Side-chain replacements in a minibinder against a DUF2808 protein

The surface covered by the binder was a patch of beta strands and neighbouring loops on a DUF2808 domain-containing protein from Synechococcales. It offered small nonpolar side chains, exposed prolines and positively charged arginines.

The target sequence, possibly a single domain of the protein, was: MAAWRASSAAACTALGLLLGAAADGIRPEPAAALELRGQTYFTNPPWKVDFTNYYWYVNQAQGEYYFTVTLAENAGAGLGGLVITQIRGVDRNFSLAPQRAHAFIGRPRREGAAVPVEATFDQATRTLRAVFPEPPQPGQEVTLALRPPLNPTWADTYVFAVQALPAGPNPVPAPLGVARLEIMSRFW

The 67-residue starting binder was: SFDEIIEKLKKKYPKEYKKFEEELKKNPDLKKFWEFIKKKANEETFLEPGERKQGQIWLENYLKRNQ

Computed backbone of the complex, before any changes:
């Protein structure tokens, strides 16, 4: 008991180290994001995602899936990333090909400056996580483009839950909405 | 809890919340998305308080837009 109480004093010393680290190395980045318990989230989050796709037949190799997010001028944070999770659709095996993802300022067919993107895909959760190392800033319109090697094998409405990540430490995802990917058979 | 947050928003926007419930019944994609939001708001993770806050913001904004 007494030895553990001395170790509890060491835990208070560890808390002091955390405060010291904060004082030592962390200048505030621009205070663009609202923080709660060391988490970063948007002050005024984007509240929707616009989705458009081209080449909508089963097994088609030319599929292009565009997810567009607009950051309000008062969003309070840059766009650190997008998280896209398949929540409906009978084909759960088709690849979203994170290595082929690209991003840009603007909308499909009105592409502005390229936005660097690093994406990963977790097949177990059917979740694509796209991270923008150079986050688009409040007031910008950003599109993530996915180019799967093949569209799904089965005709269906594929539905993806989409979340926006604020740029900053411990980002809290902001829900945006769903993207509906209609995949059709060639015979109607 | 997130249920308590939902109850407060129901009281604040009673007509709009009733419309939301009706829309959930006829829109399975919105229903799945709402279940996804509730799941995130209730997960025991480091981010759970923030996920709860973001779920609250989302629902309140939805209700306001549909006034």
């Amino acid at each position: 008991m007494a030895a553990w109480r001395a170790s509890s004093a060491a835990a208070c010393t560890a808390l002091g180290l955390l405060l010291g680290a904060a004082a030592d190395g962390i200048r505030p980045e621009p205070a663009a994001a609202l923080e709660l318990r060391g988490q970063t989230y948007f002050t005024n989050p984007p509240w929707k995602v616009d989705f458009t796709n081209y080449y909508w037949y089963v097994n088609q190799a030319q599929g292009e899936y565009y997810f567009t997010v607009t950051l309000a001028e008062n969003a309070g944070a840059g766009l650190g990333g997008l998280v896209i999770t398949q929540i409906r659709g009978v084909d759960r095996n088709f690849s979203l090909a994170p290595q082929r993802a690209h991003a840009f300022i603007g909308r499909p067919r009105r592409e502005g400056a390229a936005v660097p993107v690093e994406a990963t895909f977790d097949q177990a959760t059917r979740t694509l996580r796209a991270v923008f190392p150079e986050p688009p800033q409040p007031g910008q319109e950003v599109t993530l483009a996915l180019r799967p090697p093949l569209n799904p094998t089965w005709a269906d409405t594929y539905v993806f839950a989409v979340q926006a990540l604020p740029a900053g430490p411990n980002p809290v995802p902001a829900p945006l909405g769903v993207a509906r990917l209609e995949i059709m058979s060639r015979f109607w | 809890s997130f249920d308590e947050i939902i109850e407060k928003l129901k009281k604040k926007y009673p007509k709009e919340y009733k419309k939301f419930e009706e829309e959930l019944k006829k829109n399975p994609d919105l229903k799945k998305f709402w279940e996804f939001i509730k799941k995130k708001a209730n997960e025991e993770t480091f981010l759970e308080p923030g996920e709860r806050k973001q779920g609250q913001i989302w629902l309140e904004n939805y209700l306001k837009r549909n006034q």

The binder's third helix lay across the strands, while its fourth helix and the connecting loop met the target's loops. Every structure and outcome here came from computation, with no affinity ever measured. Each candidate was built from, and compared with, the best design up to then, called the parent.

The first candidate changed Q to I at position 54, and it ranked lower. In the fourth helix, the binder's Q54 had rested against target Y41, V172 and A174. The variant could not be placed reliably, so its contacts were unknown. Isoleucine branches close to the backbone and may have fitted this spot less easily than a flexible chain.

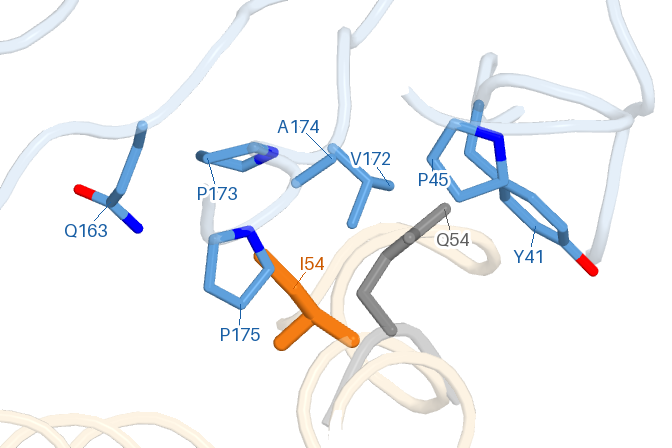
Q to I at 54, overlaid on the parent's pose near target Y41, V172 and A174, with the old side chain gray, the new one orange and target residues blue. Dashes in these pictures mark polar contacts in a single prediction; a bond that most other predictions lack is treated as absent in the text.

The next candidate combined K to R at position 40 with E to D at position 51, and the predicted effect was strongly negative. Binder K40 had only grazed target Q163, while E51 lay against target P173. Both replacements preserved charge, but arginine is bulkier and aspartate shorter. No dependable pose emerged, and neither change could be blamed individually.

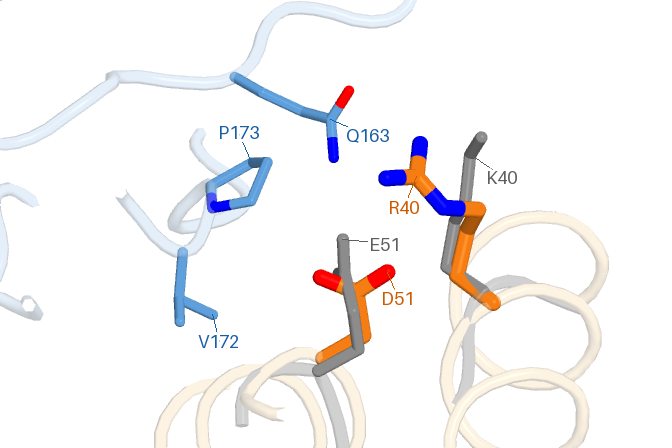
K to R at 40 and E to D at 51, overlaid on the parent's pose near target Q163, V172 and P173.

Replacing I with S at position 57 was predicted to weaken binding. This fourth-helix isoleucine had covered target P45. The variant's placement was uncertain, but a small polar serine would probably offer little to a proline ring.

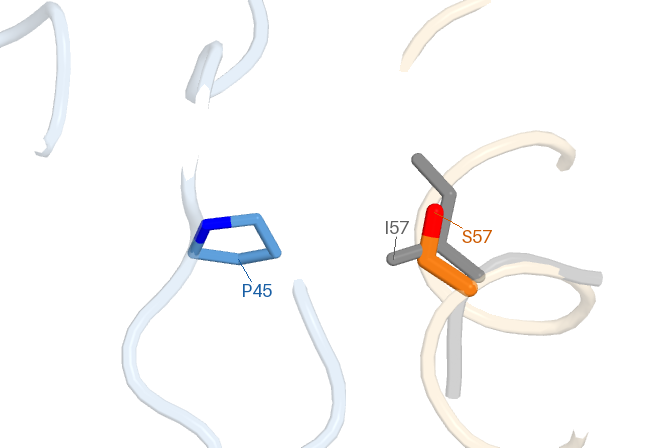
I to S at 57, overlaid on the parent's pose beside target P45.

F to M at position 33, together with Q to L at position 54, ranked far lower. Binder F33 had sat in the middle of the strand surface, on target A161 and the stretch from P175 to V178, while Q54 met Y41, V172 and A174. Two contact sites changed at once and no trustworthy pose resulted, leaving the cause unresolved.

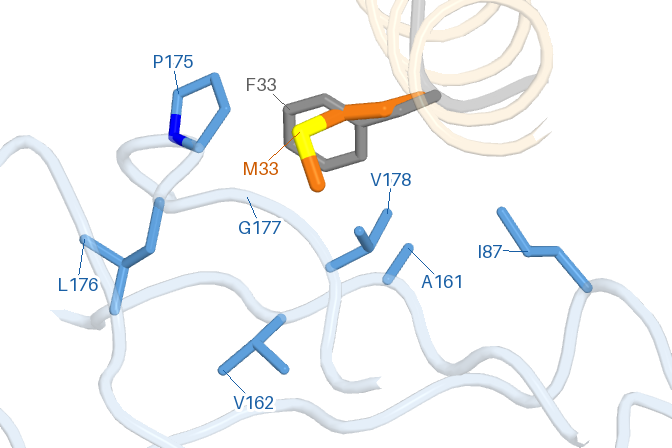
F to M at 33, overlaid on the parent's pose near target A161 and P175 to V178.

With A to S at position 41, the predicted effect was positive. Neither side chain at this third-helix position touched the target consistently, so the contacts did not explain the gain. This candidate became the parent.

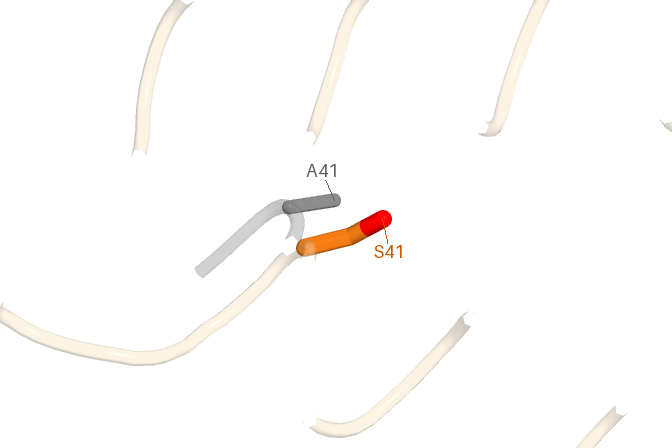
A to S at 41, with no target residue near enough to be drawn.

Changing F to Y at position 36 was predicted to destabilize the complex. The binder's phenylalanine had lain over target T85, A161 and Q163. Tyrosine kept A161 and formed a hydrogen bond to Q163, but it lost T85, and binder F33 lost touch with target L176. The new bond apparently did not make up for the looser packing.

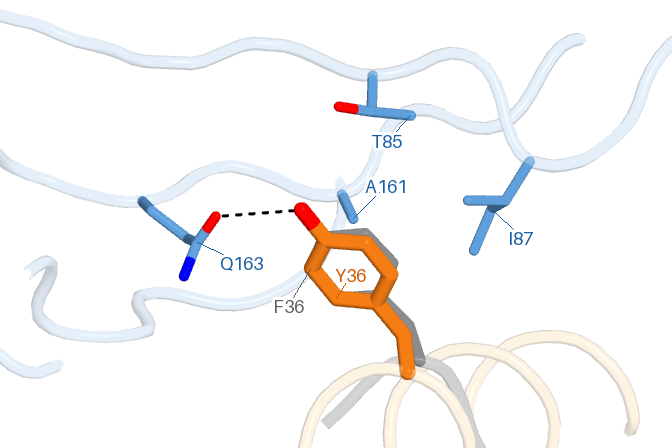
F to Y at 36, with target T85, I87, A161 and Q163.

D to S at position 29 was predicted to weaken binding greatly. In the third helix, binder D29 had formed salt bridges with target R88 and R180 and touched V159. The variant had no reliable placement. Serine carries no charge, so the likely cost was the lost attraction to those arginines.

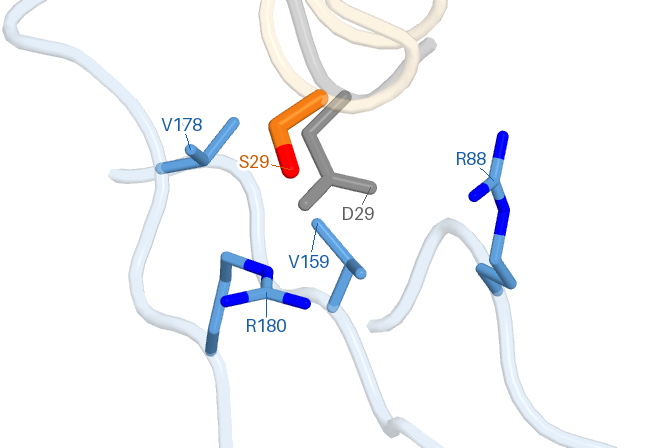
D to S at 29, overlaid on the parent's pose near target R88, V159 and R180.

The candidate with F to Y at position 33 ranked much lower. The parent's ring rested on target A161 and P175 to V178, a largely nonpolar floor. Although the new pose was too uncertain to read, there may have been neither room nor a partner for an added hydroxyl.

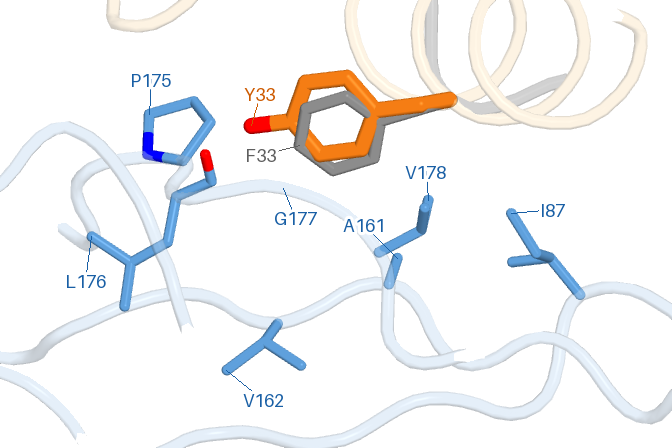
F to Y at 33, overlaid on the parent's pose near target A161, G177 and V178.

P to E at position 28 ranked higher. The binder's proline had just brushed target R88; the glutamate made no consistent contact, and binder K32 lost its contact with target I87. Longer-range attraction to the arginines might have helped, though the contacts themselves gave no explanation. The replacement was carried forward alongside S41.

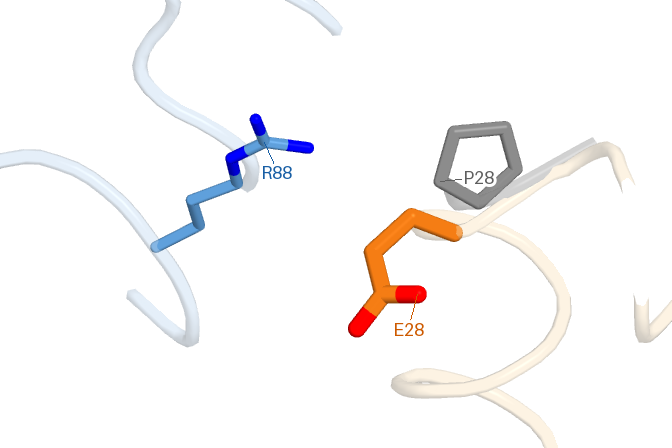
P to E at 28, with target R88.

For L to F at position 47, the predicted effect was sharply negative. Binder L47, in the connecting loop, had nestled against target Q39 and N170. The variant's position remained unresolved, but a larger, rigid ring may have crowded this meeting of loops.

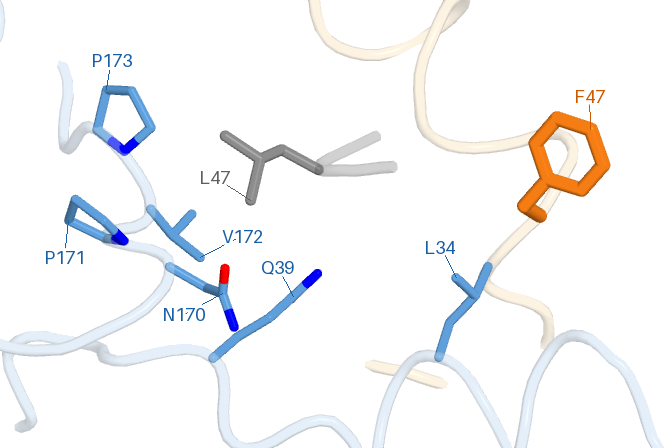
L to F at 47, overlaid on the parent's pose near target Q39 and N170.

F to Q at position 33 was predicted to destabilize the complex severely. It put a polar amide where the binder had covered target A161 and P175 to V178, and it yielded no credible pose. As with tyrosine, the result suggested that this floor tolerated polar groups poorly.

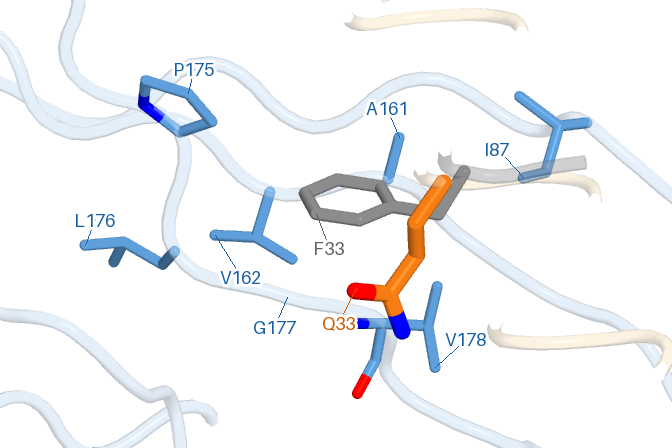
F to Q at 33, overlaid on the parent's pose near target A161, P175 and V178.

Next came F to Y at position 46, which ranked lower. Both versions of this binder loop residue made a backbone hydrogen bond to target Q39 and touched N170. Tyrosine, however, no longer packed against Q39, a loss that may have accounted for the decline.

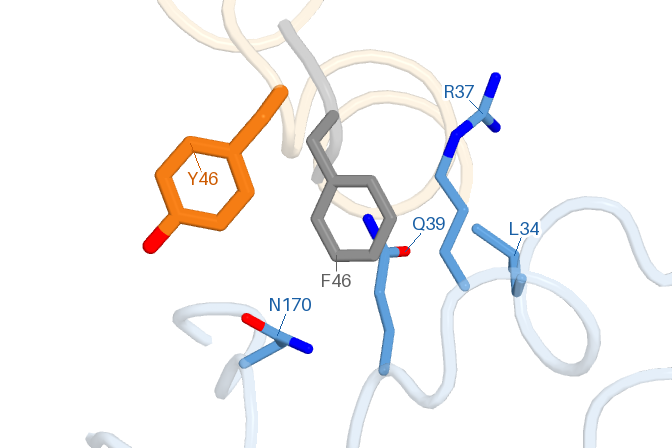
F to Y at 46, with target L34, R37, Q39 and N170.

Replacing W with V at position 58 had a large negative predicted effect. From the fourth helix, binder W58 had leaned on target P175, and aromatic rings generally pair well with proline. The variant could not be positioned with confidence; valine was probably too short to supply that contact.

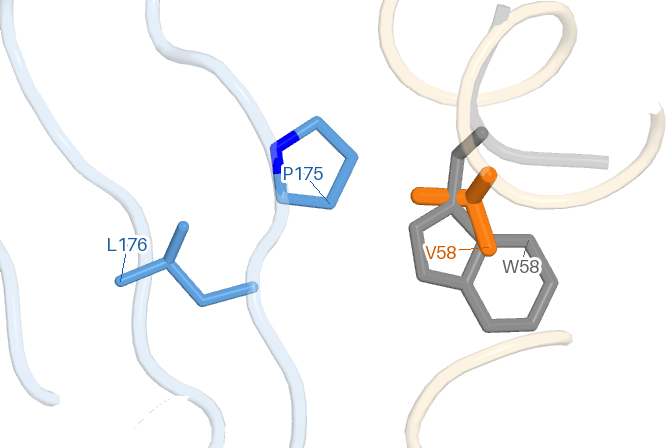
W to V at 58, overlaid on the parent's pose near target P175 and L176.

K to D at position 32, combined with F to M at position 33, was predicted to strengthen binding. Binder K32 had lain against target R88, a like charge, whereas D32 formed salt bridges with R88 and R180. M33 kept target P175, G177 and V178 but gave up A161 and L176.

The pose also shifted. Binder E28 gained a backbone hydrogen bond to target R180, and F36 reached target I87. Binder D29 traded R88 and V159 for V178, and F46 lost its hydrogen bond to target Q39. Charge reversal was a plausible source of the gain, but neither replacement was tested alone. Methionine was evidently acceptable in this setting, despite the earlier result with L54. Both changes passed into the new parent.

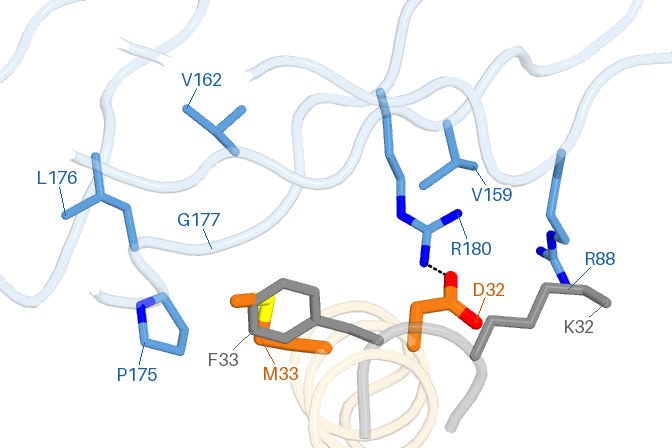
K to D at 32 and F to M at 33, with target R88, R180, P175 and G177.

Q to M at position 54 was predicted to stabilize the complex. In this parent, binder Q54 touched target V172 through P175 and hydrogen-bonded to the backbone of P173. Methionine gave up that bond and settled against just the prolines, P173 and P175. The pose moved again, loosening contacts of binder D29, P49 and K53 with target R180, Q39 and Y41, respectively. An unbranched nonpolar chain may have suited the prolines better than branched isoleucine or leucine, though those were tried in an earlier parent, and leucine only in a pair. The replacement was kept.

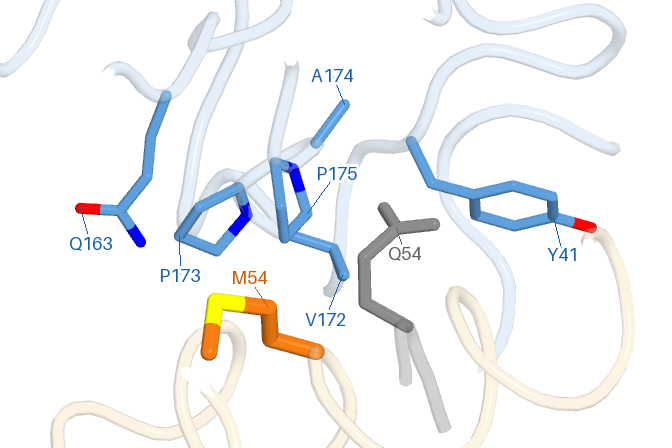
Q to M at 54, with target V172, P173, A174 and P175.

That candidate was the best overall. Carrying E28, D32, M33, S41 and M54, it ranked far higher than the start and had a confidently modelled interface.

Its sequence was: SFDEIIEKLKKKYPKEYKKFEEELKKNEDLKDMWEFIKKKSNEETFLEPGERKMGQIWLENYLKRNQ

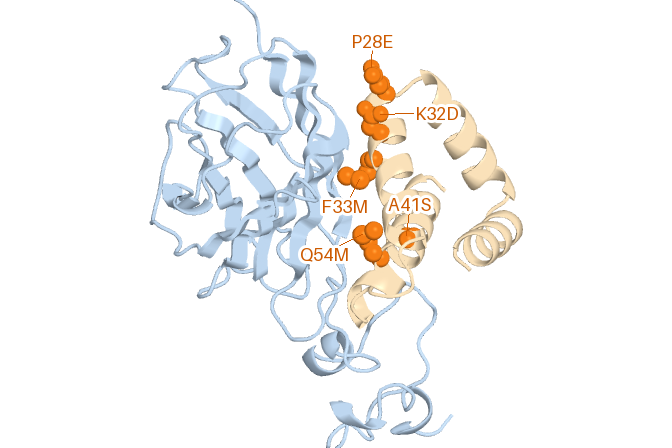
The whole final complex, with the target pale blue, the binder pale orange and side chains that differ from the start as orange spheres.

The predictions favored acidic side chains facing the target's arginines. In the final model, binder E28 and D32 formed salt bridges with target R88 and R180, and D29 with R180. Beside them, the strand surface called for nonpolar cover: binder M33 over target A161, P175, G177 and V178, and F36 over T85, I87, A161 and Q163.

Around target P173 and P175, the predictions favored flexible methionine at binder position 54 and a large aromatic at 58, with I37 and E51 also in contact. They supported keeping binder F46, L47 and I57, although these were not among the final contacts, and favored S41 for unexplained reasons. The changes to avoid were removing the charge at 29, adding polar groups at 33, 36 or 46, enlarging 47, shrinking 57 or 58, pairing R40 with D51 and, more tentatively, placing a branched side chain at 54.